Student: How does a small helical protein grip a site made largely of loops, where glycines, prolines and a few greasy side chains lie among charged ones?

Tutor: It has to cover nonpolar surface while leaving polar groups with partners or water. Here that site belongs to an EGF-like domain-containing protein from Ancylostoma ceylanicum. All the structures and effects we discuss come from computation, with none measured by experiment.

Student: These are the starting sequences.

Target: MYIVGLKDKCKKEKRIECKNGGFPHPRRCETECICPGGYGGKRCDEPANNGERLNATANPQVLQAKVDKFDRKGSLGQYANRTYWIESPAHTVIEIEVAVESFFMDTNGCAKAAVEIKTNKNQTLTGYRFCSHGDRGIKLTSHSNLVPIIVYNRDPSIEFEVKITYHYVSENAQGQE

Binder, 63 residues in three helices: MKKSFLKKIAKYVLNNLLPVSKQEALFQGIMQLFEKADPTDEELEEFYEVMEDEYDEYVKKNQ

Structure prediction before any mutation:
Amino acid sequence: MYIVGLKDKCKKEKRIECKNGGFPHPRRCETECICPGGYGGKRCDEPANNGERLNATANPQVLQAKVDKFDRKGSLGQYANRTYWIESPAHTVIEIEVAVESFFMDTNGCAKAAVEIKTNKNQTLTGYRFCSHGDRGIKLTSHSNLVPIIVYNRDPSIEFEVKITYHYVSENAQGQE
Amino acid sequence: MKKSFLKKIAKYVLNNLLPVSKQEALFQGIMQLFEKADPTDEELEEFYEVMEDEYDEYVKKNQ
């Protein structure tokens, strides 16, 4: 007569290594990472949500981002969102100008829709969120050569659109203000 | 560690940090749990379930 025992133990020596401040799933720790916002892939080293990679140059470039109200399918667990990674060469940082192009009434820390821009050194923190049409001409400088950007929309009655202008500069040029 | 404490952490994340996906909610929740406590592996597994359940309920309430 066999005895059925369910052993769902995560062996610590077999834990997957997770990047960018991610950590192994508590049960599936050999194969799955839990990633900070904007990060995805097996090891948190890819854009979340099959997001797009964009390479900055020294000249200004434009990202026109819109989250379509049709991206929400009624399934549990996900609001409409798009992820972008702006990347630049080693020893550069990225300068970003934000212009929110949608009109709607801002509520409680951008609860309904926003662009989130992660320029903080600690990528495990929530980035700066902008959701108001008055958020035009906002300038940010990253602390690294990678900026994750998340555009989200929780309200199917609105469309959210933002213009991001970006380019890189040498690390030595930052901080002159 | 009481289930009510775990639910309190989950609700804080959902109402204040505004995750856009279940994965982000789990990440933010586990970060909060480590900040406020020193959870065991068993407590982490319990929290994972609590956070998923609270996230699913949250999404249903906000339709």

I'll say "target" before the target's residues; all others are the binder's. Each mutant is built on, and compared with, the best design so far, the reference. In helix 2, E24 rests against target G37, near the like charge of target E116. What does E24R do?

Tutor: It is predicted to be severely damaging, and no reliable binding pose emerges. Reversing the charge looks attractive, but arginine is also longer and may not fit against this loop. The starting design remains the reference.

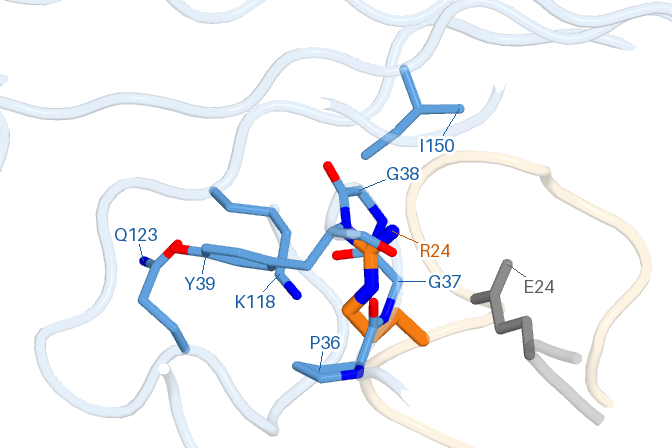
E24R overlaid on the reference pose near target P36, G37 and Y39, with the old side chain gray, the new orange and target residues blue, as in all close-ups. Throughout, dashed lines are the polar contacts of just the one model drawn; the discussion ignores those that don't recur across predictions.

Student: What about L17V with L26I? The backbone of L17, in helix 1, hydrogen-bonds to target R129, while L26 in helix 2 only grazes target I34.

Tutor: The pair is predicted to be advantageous and becomes the reference. V17 keeps the backbone bond, I26 settles against target I34, and Q28 gains a hydrogen bond to the backbone of target T124. Closer nonpolar packing could explain the gain, though neither mutation can take sole credit.

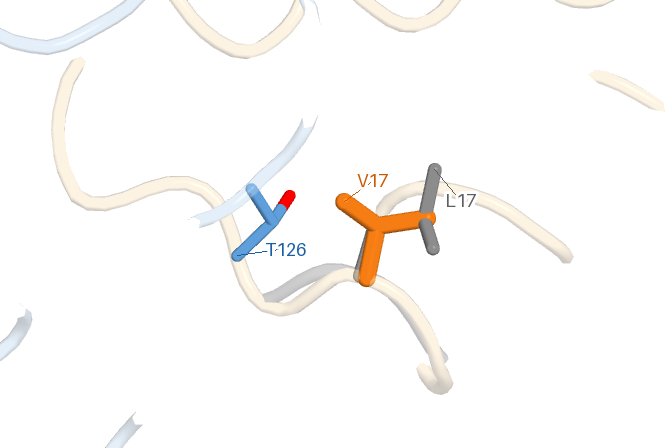
L17V beside target T126.

Student: Next come L6M and I30L. L6 in helix 1 has no lasting target contact, and I30 in helix 2 leans on target F23.

Tutor: These are predicted to be advantageous, so both carry forward. M6 still has no steady partner, but L30 reaches target I34 as well as target F23, and M31 and F34 now meet that same ring. Leucine's branching may suit this hydrophobic cluster, although its effect is not isolated.

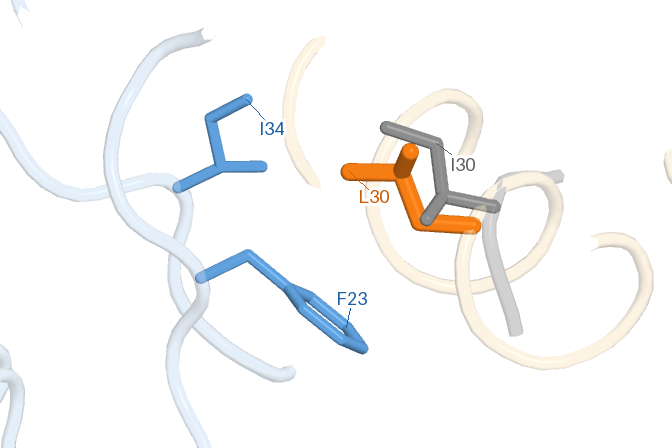
I30L with target F23 and I34.

Student: And F34E with D41E? F34 lies against target F23, and D41 in helix 3 forms a salt bridge with target R15.

Tutor: The combination is predicted to be highly damaging and is dropped. E41 preserves the salt bridge, but E34 finds no stable contact, and M31 also leaves target F23. A carboxylate is poor cover for an aromatic ring, which makes F34E the likelier culprit.

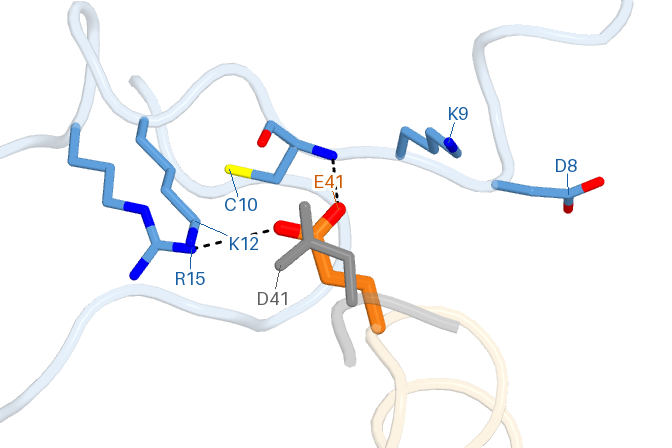
D41E near target K9, K12 and R15.

Student: Y55, in helix 3, now just brushes target Q78 and Y79. How does Y55I fare?

Tutor: It is predicted to be tolerated, with no real change, so the reference stands. I55 skims target L76, while Y58 picks up that residue and V20 meets target N81. This position seems too peripheral for its ring to matter much.

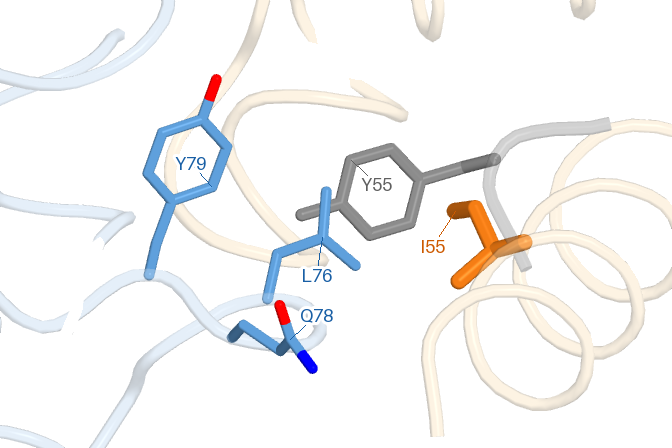
Y55I near target L76, Q78 and Y79.

Student: Consider K22E with F27W, both in helix 2. K22 has no regular partner, whereas F27 nestles among target G21, F23, I34, C35, P36 and T124.

Tutor: This mutant is predicted to be severely damaging, leaving no trustworthy pose, and is set aside. Tryptophan may be too bulky for the pocket that holds phenylalanine, though the charge reversal at 22 could contribute.

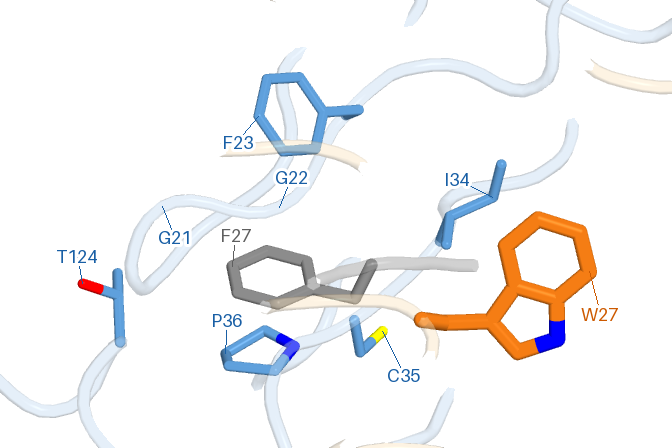
F27W overlaid on the reference pose among target G21, F23, I34, C35, P36 and T124.

Student: E49 in helix 3 makes a salt bridge with target R27. What happens with E49D?

Tutor: The shorter acid is predicted to be advantageous and joins the reference. D49 keeps the bridge, while D41 loses its own with target R15. Aspartate has less flexibility to give up on binding, which might help, but the contacts alone don't explain the gain.

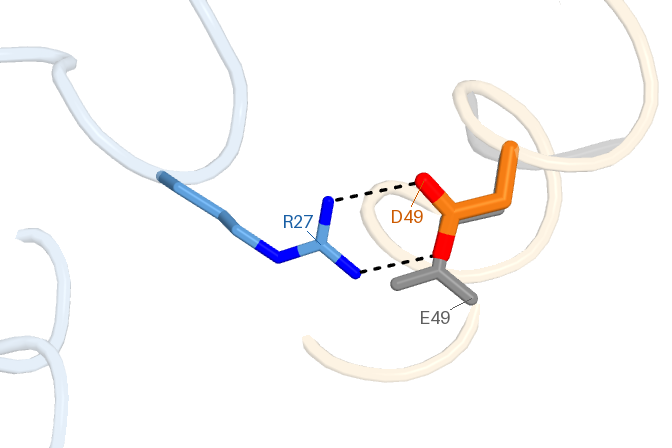
E49D with target R27.

Student: What of D41F with Y48A, both in helix 3? D41 now hardly reaches target K12. Y48 hydrogen-bonds to target H25 and lies against target H25, P26 and I34.

Tutor: Together they are predicted to be very damaging, and neither is kept. F41 only skims target L6, A48 scarcely reaches target H25 and P26, and L30 loses target I34. Removing the tyrosine probably leaves a gap, though F41 may add to the cost.

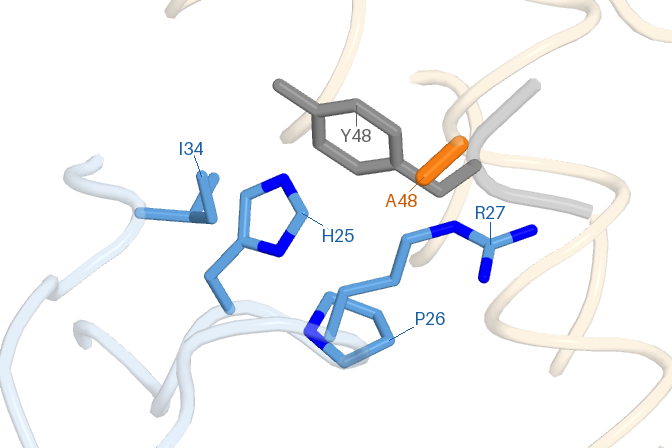
Y48A with target H25, P26, R27 and I34.

Student: Now take L18E with E42R. L18, in the loop after helix 1, touches target G109 and bonds through its backbone to target R129. E42 in helix 3 has no consistent contact.

Tutor: They are predicted to be tolerated, without an improvement that would change the reference. E18 touches target A111 and retains the backbone bond, R42 stays unengaged, and N62 gains a hydrogen bond to target R154. A main-chain bond can survive a side-chain swap, which may explain the tolerance.

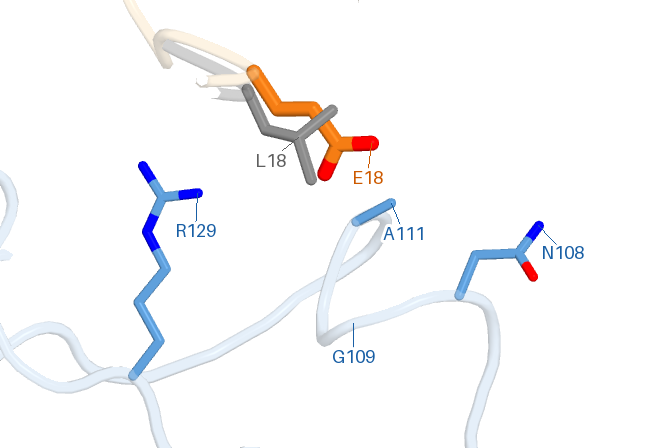
L18E near target G109, A111 and R129.

Student: How about E24H with L30K? E24 still sits on target G37, and L30 spans target F23 and I34.

Tutor: The prediction is that they are strongly damaging, so both are discarded. H24 stays on target G37, but K30 keeps only target F23. F27 loses target G21, and Q23 loses its hydrogen bond to the backbone of target Y39. A charge in the hydrophobic cluster is a plausible cause, but histidine may share the blame.

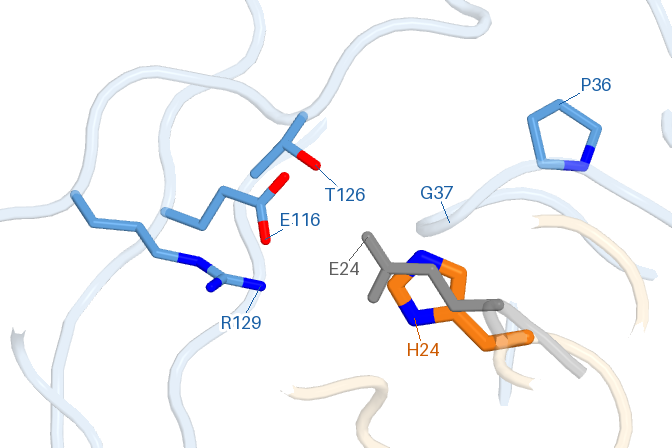
E24H near target P36, G37 and E116.

Student: And I26V with E42Q? I26 rests on target I34, while E42 has no fixed partner.

Tutor: This pair is predicted to be tolerated, ranking about level with the reference, which stays. V26 still meets target I34, Q42 remains free, and D41 regains its salt bridge with target R15. A smaller branched hydrophobe appears sufficient at 26.

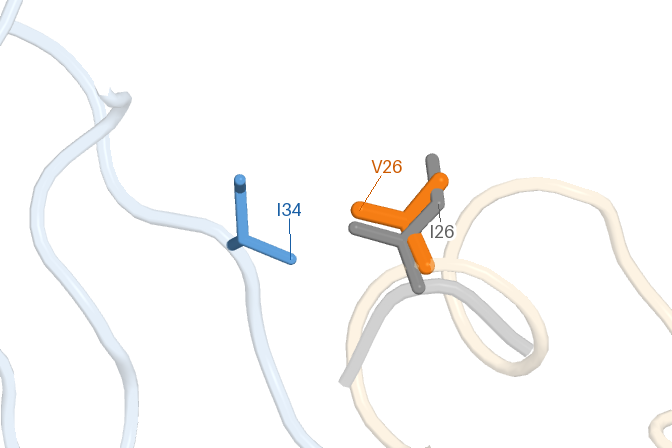
I26V against target I34.

Student: What does Y48E do by itself, replacing the tyrosine that contacts target H25, P26 and I34?

Tutor: It is predicted to be severely damaging and is rejected, with no dependable pose left. This single mutation shows that position 48 matters. Glutamate can accept hydrogen bonds, but presumably cannot replace a broad ring against this surface.

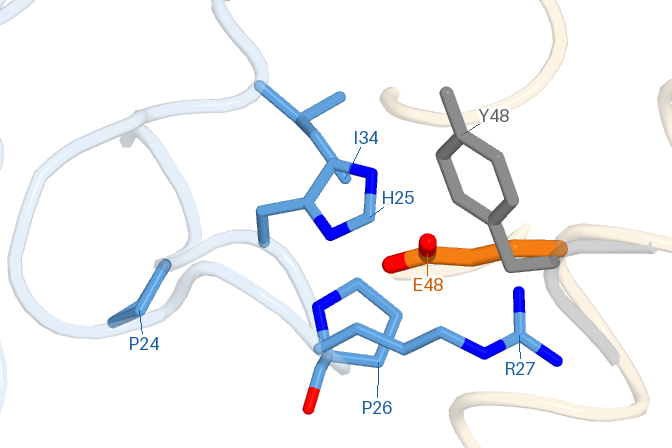
Y48E overlaid on the reference pose near target H25, P26, R27 and I34.

Student: Suppose P19E comes with E24Y. The backbone of P19, in the loop, hydrogen-bonds to target R154, and E24 adjoins target G37.

Tutor: That is predicted to be deeply damaging. No credible pose results, and the reference is unchanged. Losing proline may loosen the loop, and tyrosine may crowd the target. Every replacement for E24 has appeared in a much poorer mutant, which hints at limited room, though only arginine is tested alone.

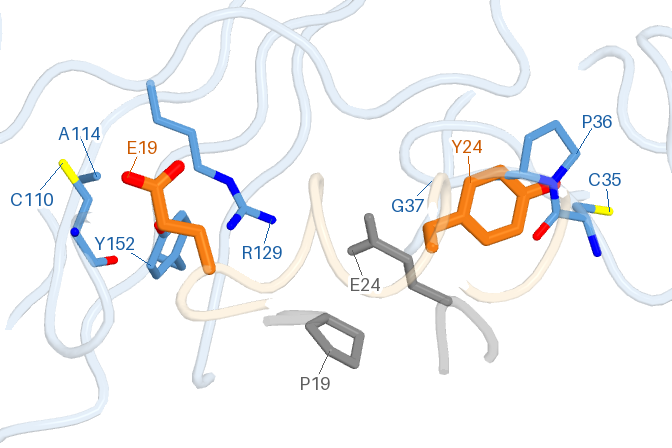
E24Y and P19E overlaid on the reference pose near target P36, G37, R129 and Y152.

Student: What about F27M, in the pocket lined by target G21, F23, I34, C35, P36 and T124?

Tutor: Methionine is predicted to be damaging, though less drastically, and F27 stays. M27 holds the other pocket contacts but misses target G21 and I34. L30 also loses target I34, and L18 loses target G109. Being hydrophobic seems insufficient here; the flat phenyl ring probably fills the space better.

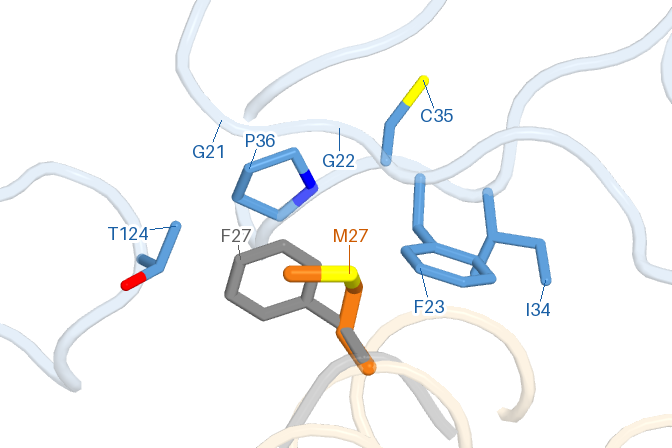
F27M among target G21, F23, I34, C35, P36 and T124.

Student: And Y48K, given the tyrosine's hydrogen bond to target H25 and its contacts with target P26 and I34?

Tutor: Lysine is predicted to be highly damaging and is not adopted. K48 touches only target H25, with no hydrogen bond, and D49 loses its salt bridge to target R27. Since both charges fare badly, the missing ring is the simplest explanation.

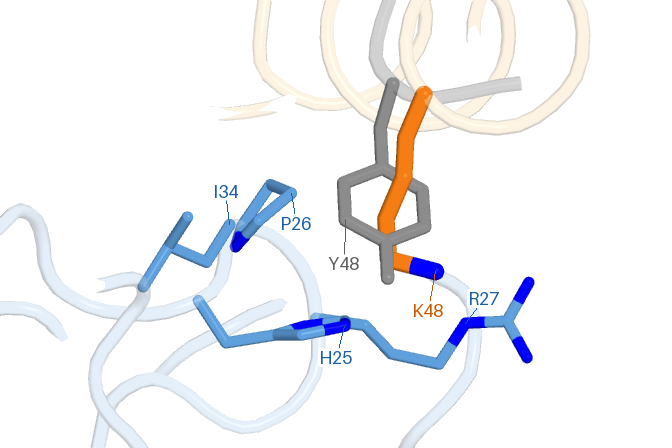
Y48K near target H25, P26, R27 and I34.

Student: What about I26T with Y48A? Both original residues contact target I34, and Y48 also covers target H25 and P26.

Tutor: They are predicted to be damaging, so the reference holds. T26 keeps target I34, but A48 retains only target P26, L30 loses target I34, and Q23 loses its bond to target Y39. The tyrosine's absence again seems responsible, at least in part. The loss is smaller than when Y48A accompanies D41F, so the companion mutation appears to matter.

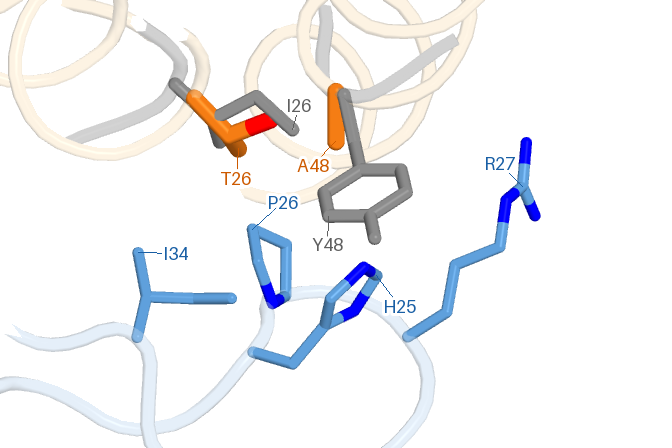
Y48A and I26T with target H25, P26, R27 and I34.

Student: Which design comes out best overall?

Tutor: The one carrying L6M, L17V, L26I, I30L and E49D. It is predicted to be far better than the start, with a confidently modelled interface.

Its sequence is: MKKSFMKKIAKYVLNNVLPVSKQEAIFQGLMQLFEKADPTDEELEEFYDVMEDEYDEYVKKNQ

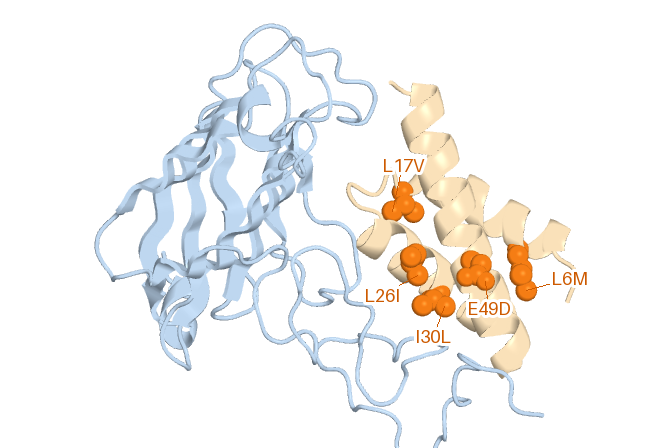
The whole final complex, with the target pale blue, the binder pale orange and side chains that differ from the start as orange spheres.

Student: So what does this target want from a binder?

Tutor: The predictions favor two aromatic anchors: phenylalanine at 27, in the pocket beside target F23 and P36, and tyrosine at 48, against target H25, P26 and I34. Around them they favor nonpolar cover for target F23 and I34, from isoleucine or valine at 26, leucine at 30, methionine at 31 and phenylalanine at 34, though that evidence comes from paired mutations and contacts.

Among polar contacts, they favor aspartate at 49 facing target R27. The best model also has backbone bonds from positions 17 to 19 to target R129 and R154, and bonds from Q23 and Q28 to the target's main chain. Positions 18, 42 and 55 look permissive.

The predictions argue against losing either anchor's ring or substituting arginine at 24, where glutamate is best kept despite nearby target E116. More tentatively, they disfavor enlarging F27, replacing P19, or putting charges at 30 and 34.